Interviewer: This site on the minor tail protein mixes greasy side chains with charges and exposed loop backbone. How does a small helical binder satisfy all three?

Target: MDLDMTESLAPKSDQLDAVDLLGGPRTFTIESVSKGNPEQPFNFHLAEFSRVWRPGKSMRRVIVAAWGGKTSAYVGQRVTLYCDPAVQFGGDTVGGTRISHMTGIGKPLKVPLLVKRGKSAIFTVQPLKEAPAPTQAPEPAAWKTKADALQGKTDELRALYMDAQAAGAPQEDLDYIKAQATA

Starting binder, 70 residues: ETIYELVQKFKDYVRAKDVKGAKRAFRKIKREYKKAGMPLEQLKVLKNYVKRRGKPKFAKSMAKLFDFNQ

Co-folded model of the target and the binder:
């Protein structure tokens, strides 16, 4: 396994922070979960964000309530996160991330969580409908790659264009296929 | 510019200890928050970010910007 020493020189902004969610809630797909450090023991690798999400204890309890204790069950699940400026860590109000929606639950999930001073409150998470992999086309590079393989085959390129259009490919890819068919 | 993009610029300016850049990015974020009708108190997490990630001098230089109550 190759390690990159320069990564150890990066600033400590290698995770999703509450500030990253100031633009509103965002939905993420979990690609994998890796072990972190004692204070933040799990790294959630997200398809839509280059930094890991490190859920706090309360949100880890929510995750376990929704998906169980085995992290292999989390891969492919989706979660909507939002900025909660009231979240406390070590007695300080520093803000944090909270979960509003999750796939894999059929009805609102109600989890008792400790709040301040030994009090608990019900934390509710709404179901996130399992969106099919969006009806959007495969990655744009895939359409261009297919078009390149059909170089000079005008009728096949026209068929590819119709397939890409039906699949909802981005206009850039449609234009690329069209250019190949007319060259 | 999206609020997300402005926040990334803000984080970059904090890392670079660029007070002027950080102030400009914050003002743009606040403007977009007001336009969107979003609660300004959420922007206090930017103060916490500066406190945790910036040096004490930098955090002190930024402190007045975070007074949302006057």
């Amino acid at each position: 396994m190759d390690l990159d020493m320069t990564e150890s020189l990066a600033p400590k902004s290698d995770q999703l922070d509450a500030v990253d969610l100031l633009g509103g809630p965002r939905t993420f797909t979990i690609e994998s979960v890796s072990k972190g450090n004692p204070e933040q023991p799990f790294n959630f690798h997200l398809a839509e964000f280059s930094r890991v999400w490190r859920p706090g204890k309360s949100m880890r309890r929510v995750i376990v309530a929704a998906w169980g204790g085995k992290t292999s069950a989390y891969v492919g699940q989706r979660v909507t996160l939002y900025c909660d400026p009231a979240v406390q860590f070590g007695g300080d109000t520093v803000g944090g991330t909270r979960i509003s929606h999750m796939t894999g639950i059929g009805k609102p999930l109600k989890v008792p969580l400790l709040v301040k001073r030994g009090k608990s409150a019900i934390f509710t998470v709404q179901p996130l409908k399992e969106a099919p992999a969006p009806t959007q086309a495969p990655e744009p590079a895939a359409w261009k790659t297919k078009a390149d393989a059909l170089q000079g085959k005008t009728d096949e390129l026209r068929a590819l264009y119709m397939d890409a259009q039906a699949a909802g490919a981005p206009q850039e890819d449609l234009d690329y296929i069209k250019a190949q068919a007319t060259a | 510019e999206t609020i997300y993009e402005l926040v990334q610029k803000f984080k970059d300016y904090v890392r670079a200890k660029d007070v002027k850049g950080a102030k400009r990015a914050f003002r743009k974020i606040k403007r977009e928050y007001k336009k969107a009708g979003m609660p300004l108190e959420q922007l206090k997490v930017l103060k916490n970010y500066v406190k945790r990630r910036g040096k004490p001098k930098f955090a002190k230089s930024m402190a007045k910007l975070f007074d949302f109550n006057q």

Designer: It begins with helices 1 and 3 against target Val19 and Leu22, and polar contacts around them. All structures and binding effects here are computed judgments, not measurements.

Interviewer: Take K11H+E41D. Binder Lys11 packs against target Val19 and forms a salt bridge with target Asp20, while binder Glu41 grazes target Pro85. Stronger or weaker?

Designer: Far weaker, by prediction, so the start remains the current lead. No reliable pose emerges, which leaves the cause open.

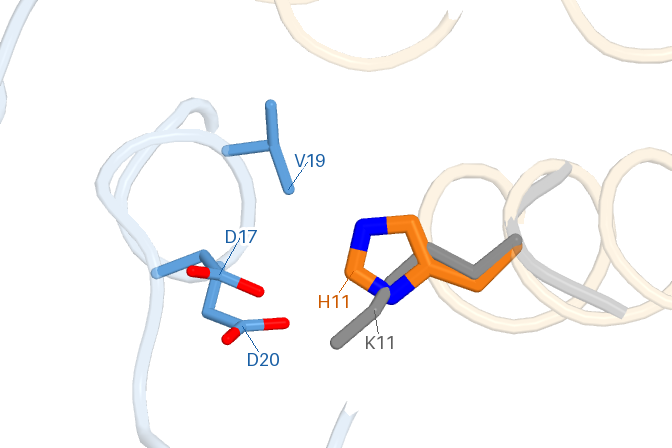
K11H on the earlier pose near target Asp17, Val19 and Asp20, with the old side chain gray, the new orange and the target blue. In every panel, a dashed line is a polar contact in that particular model; the text goes by what most predictions agree on, which may be fewer bonds.

Interviewer: Now K11L+M38F, replacing that lysine and a loop methionine that brushes target Leu22, Gly23 and Gly24. How does this mutant rank?

Designer: Higher in predicted binding, and it becomes the current lead. Leu11 only grazes target Val19, Phe38 lies against both target glycines, and binder Tyr4 gains a hydrogen bond to target Arg51. The salt bridge appears dispensable, though neither edit can take sole credit.

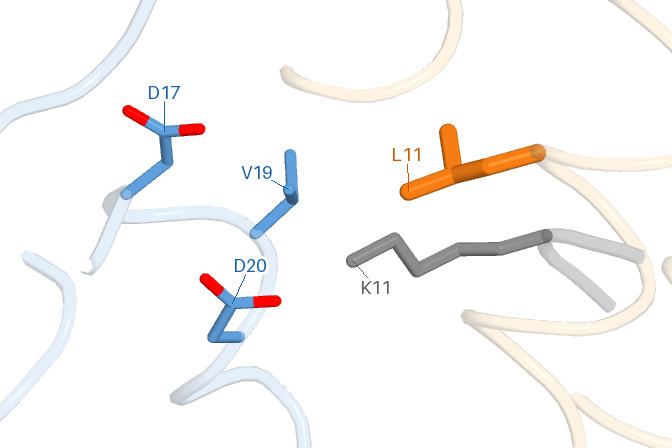
K11L beside target Asp17, Val19 and Asp20.

Interviewer: In D12W+K51N, binder Asp12 barely reaches target Lys12, and binder Lys51 has no steady partner. Does binding survive intact?

Designer: No, it is predicted to weaken. Neither replacement holds a target contact, and binder Arg15 stops packing against target Lys12. Losing an acid near that lysine may contribute.

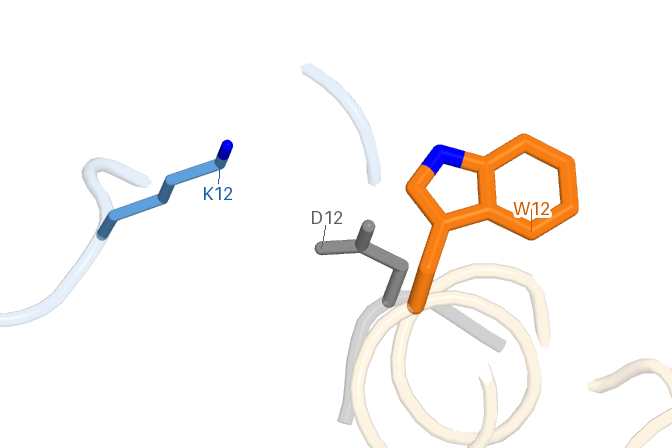
D12W near target Lys12.

Interviewer: Evaluate I3P+D12E. Binder Ile3 rests on target Gly23, and Asp12 still skims target Lys12.

Designer: Predicted affinity falls sharply, with no trustworthy pose. Proline might disturb the start of helix 1, but the glutamate isn't cleared.

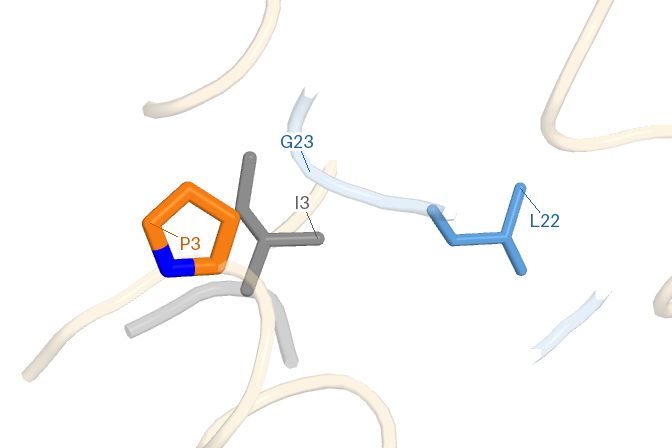
I3P near target Leu22 and Gly23.

Interviewer: With L11Y+K17E, binder Leu11 lightly touches target Val19, as binder Lys17 does target Glu7. Is affinity enhanced?

Designer: No, the prediction is greatly diminished, and the pose uncertain. Glu17 could repel target Glu7. Both rings tried at binder position 11 also occur in poor mutants, so shape may matter there.

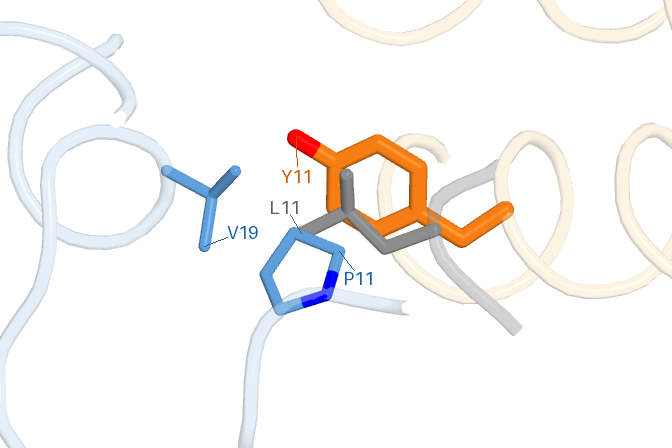
L11Y near target Pro11 and Val19.

Interviewer: Consider F38M+Q42H. Binder Phe38 covers target Gly23 and Gly24, and binder Gln42 sits against target Pro85. Stronger or weaker?

Designer: Neither: predicted binding is comparable, and the current lead stays. Met38 makes only glancing contact, while His42 keeps the packing on the proline. Phe38 seems optional, unless histidine compensates.

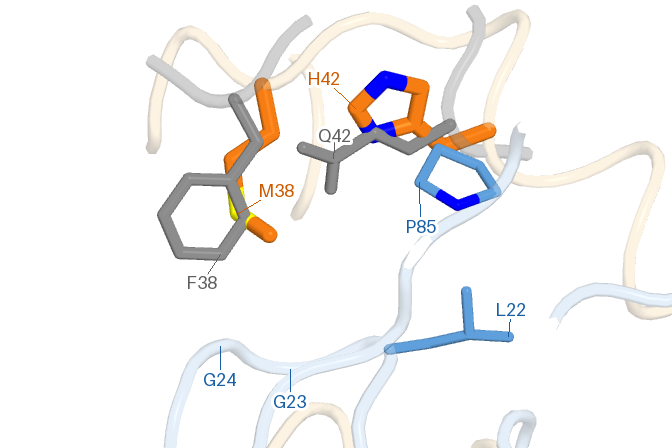
F38M+Q42H with target Leu22, Gly23, Gly24 and Pro85.

Interviewer: Where does I3S+R52L rank? It replaces binder Ile3, on target Gly23, and binder Arg52, just reaching target Asp92 and Val94.

Designer: Far below the current lead in predicted binding, without a dependable pose. Serine offers less nonpolar surface, and leucine removes a positive charge near an acid. Either could matter.

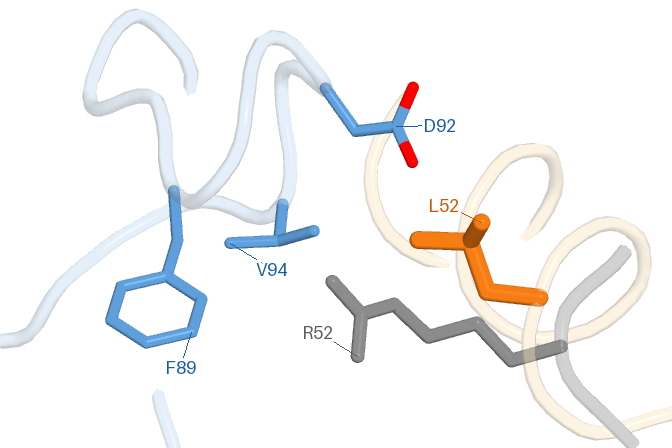
R52L on the earlier pose near target Phe89, Asp92 and Val94.

Interviewer: In A16S+K55Y, binder Ala16 grazes target Glu7, and binder Lys55, in a loop, has no lasting contact. Does binding hold up?

Designer: Yes, it is predicted to improve, making this the current lead. Ser16 has no steady partner, but Tyr55 packs against target Glu7 and Ala10, and binder Lys17 forms a salt bridge with that glutamate. The ring plausibly extends the interface, though serine may help indirectly.

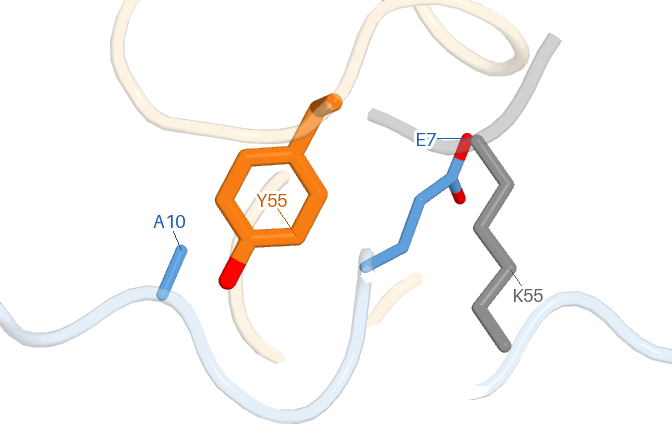
K55Y near target Glu7 and Ala10, with the old binder laid onto the new pose.

Interviewer: What does N48K+S61D do to affinity? Binder Asn48 hydrogen-bonds to the backbone of target Thr93 and packs against Thr93 and Val94. Binder Ser61 has no steady contact.

Designer: Predicted affinity decreases. Lys48 keeps only the Val94 packing, Asp61 finds no partner, and binder Lys51 loses a salt bridge with target Asp92. A short amide probably suits this loop's backbone better than a long, flexible amine.

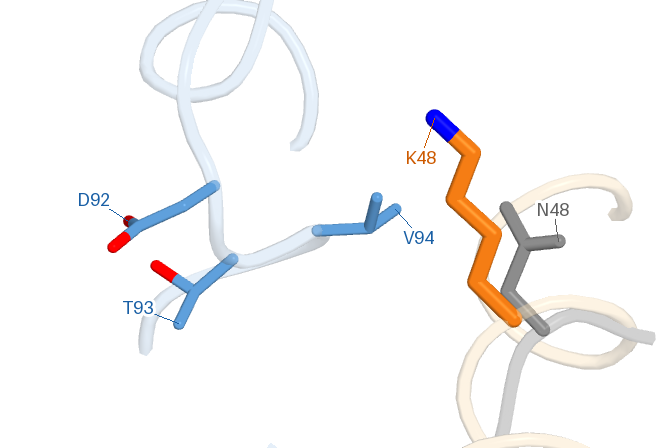
N48K beside target Asp92, Thr93 and Val94.

Interviewer: Apply F38M+Q42H to this current lead, where binder Phe38 meets target Gly23 and Gln42 meets target Pro85. Any enhancement?

Designer: No, the prediction is comparable, so neither edit is kept. Again Met38 touches lightly and His42 packs on the proline, suggesting some tolerance at both positions.

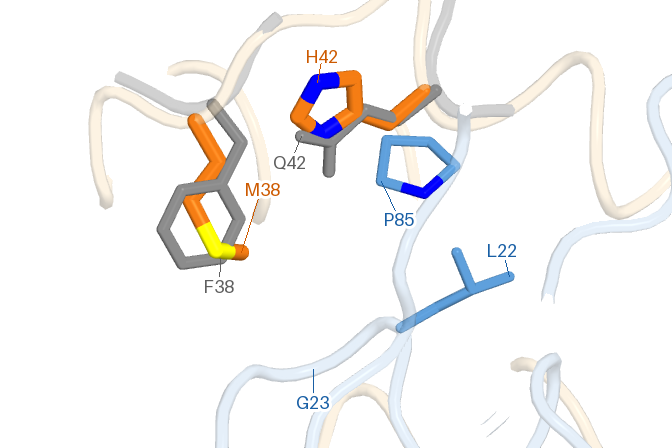
F38M+Q42H with target Leu22, Gly23 and Pro85.

Interviewer: Next is Y4E+Y49R. Binder Tyr4 packs against target Asp20 and Phe49 and hydrogen-bonds to target Arg51. Binder Tyr49 covers target Asp17 and Val19, hydrogen-bonding to the aspartate. Stronger or weaker?

Designer: Much weaker in the model, and the pose shifts. Glu4 lands on target Gly23, Arg49 forms a salt bridge with target Asp17, and binder Gln8 loses its hydrogen bond to target Asp20. One new ion pair apparently cannot replace two rings that both pack and hydrogen-bond.

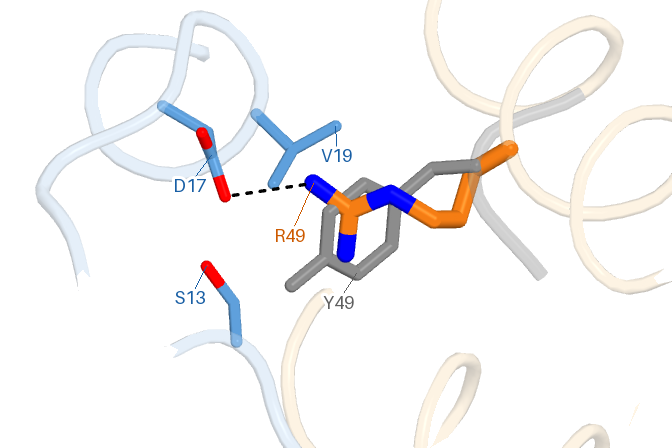
Y49R near target Ser13, Asp17 and Val19.

Interviewer: A59G+M62F changes a binder loop alanine and a helix 4 methionine, neither in steady contact with the target. How does it rank?

Designer: Above the current lead in predicted binding, so it takes over. Neither new residue holds a target contact. Elsewhere, binder Asp12 forms a salt bridge with target Lys12, and binder Tyr55 trades packing on target Glu7 for a hydrogen bond to target Pro11's backbone. The binder may settle differently, but direct contacts don't explain the gain.

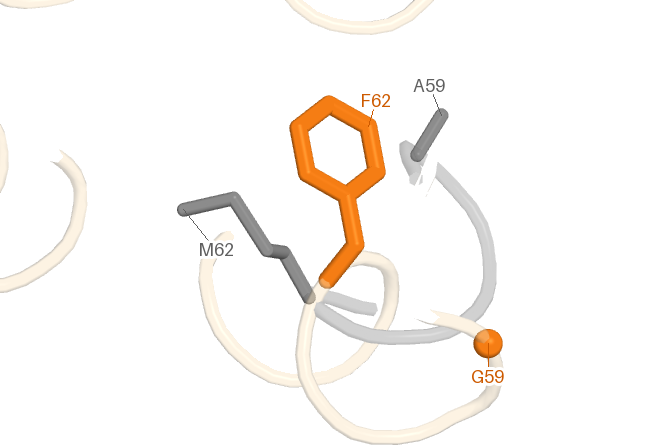
A59G+M62F, with the old binder laid onto the new pose and no target residue close enough to draw.

Interviewer: For Y33F+L43Y, binder Tyr33 packs against target Leu22 and hydrogen-bonds to its backbone, while binder Leu43 brushes the same residue. Does binding survive?

Designer: No, it is predicted to weaken greatly. Phe33 still packs but has no hydroxyl for the hydrogen bond, and Tyr43 makes no steady target contact. The missing hydroxyl is a likely cause, though bulk at 43 could also hurt.

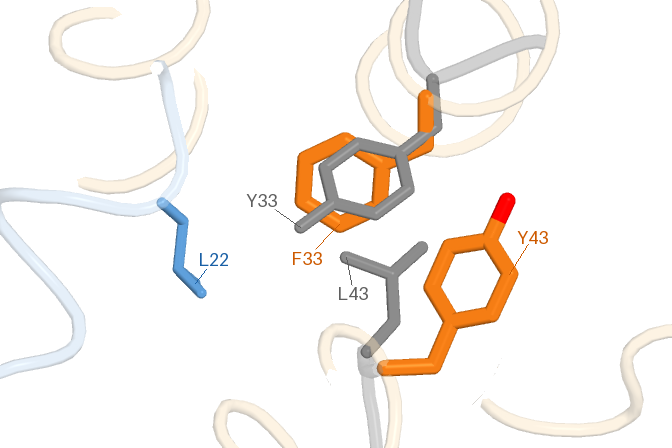
Y33F+L43Y near target Leu22, with the old binder laid onto the new pose.

Interviewer: Assess Y33R+G54K. It replaces that same tyrosine on target Leu22, plus binder Gly54, which skims target Ala10.

Designer: Predicted affinity drops steeply. Neither replacement keeps a steady contact, and binder Tyr4 stops packing on target Asp20 and Phe49. This fits a need for Tyr33, although losing a flexible loop glycine may contribute.

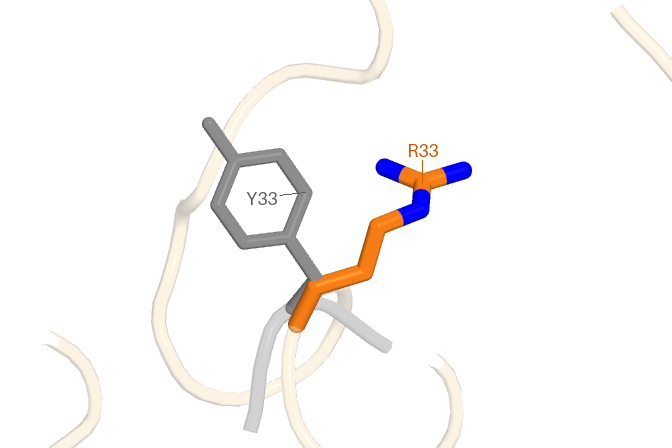
Y33R, with the old binder laid onto the new pose and no target residue close enough to draw.

Interviewer: In R15E+F38N, binder Arg15 packs against target Lys12, like charge beside like, and binder Phe38 rests on target Gly23. Is affinity enhanced?

Designer: No, it is greatly diminished in the prediction. Glu15 does form a salt bridge with target Lys12, but Asn38 loses contact. Binder Tyr33 and Tyr55 also lose their hydrogen bonds to the target backbone. Since methionine seems tolerated at 38, that position may need nonpolar bulk, though Glu15 could share the blame.

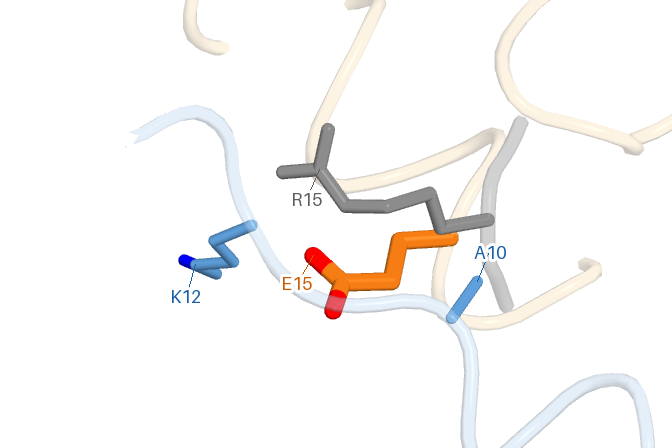
R15E near target Ala10 and Lys12.

Interviewer: Which design is best overall?

Designer: The one carrying K11L+M38F+A16S+K55Y+A59G+M62F, predicted to bind far better than the start, with a confidently modelled interface.

Final binder: ETIYELVQKFLDYVRSKDVKGAKRAFRKIKREYKKAGFPLEQLKVLKNYVKRRGYPKFGKSFAKLFDFNQ

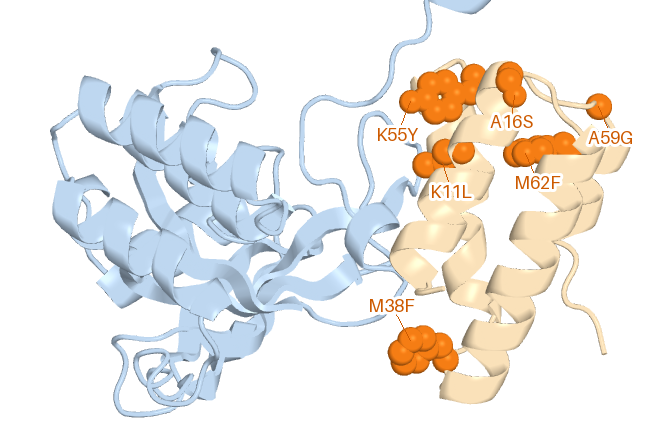
The whole final complex, with the target pale blue, the binder pale orange and side chains that differ from the start as orange spheres.

Interviewer: So what does this target want?

Designer: The predictions favor nonpolar packing edged by hydrogen bonds. Binder Leu46 covers target Val19 and Leu22, and binder Val45 meets target Pro85 and Val94. Tyrosines at binder positions 4, 33, 49 and 55 each supply both packing and a hydrogen bond. Binder Asn48, Arg52 and Arg53 engage the target's loop backbone, while binder Asp12, Lys17 and Lys51 pair with target Lys12, Glu7 and Asp92.

They also favor isoleucine at binder position 3, leucine at 11, and phenylalanine or methionine at 38, with Gly59 and Phe62 together behind the interface. They disfavor replacing the tyrosines at 4, 33 and 49, putting rings at 11, or giving up packing for a salt bridge. Because the edits come in pairs, each single-position preference remains an inference.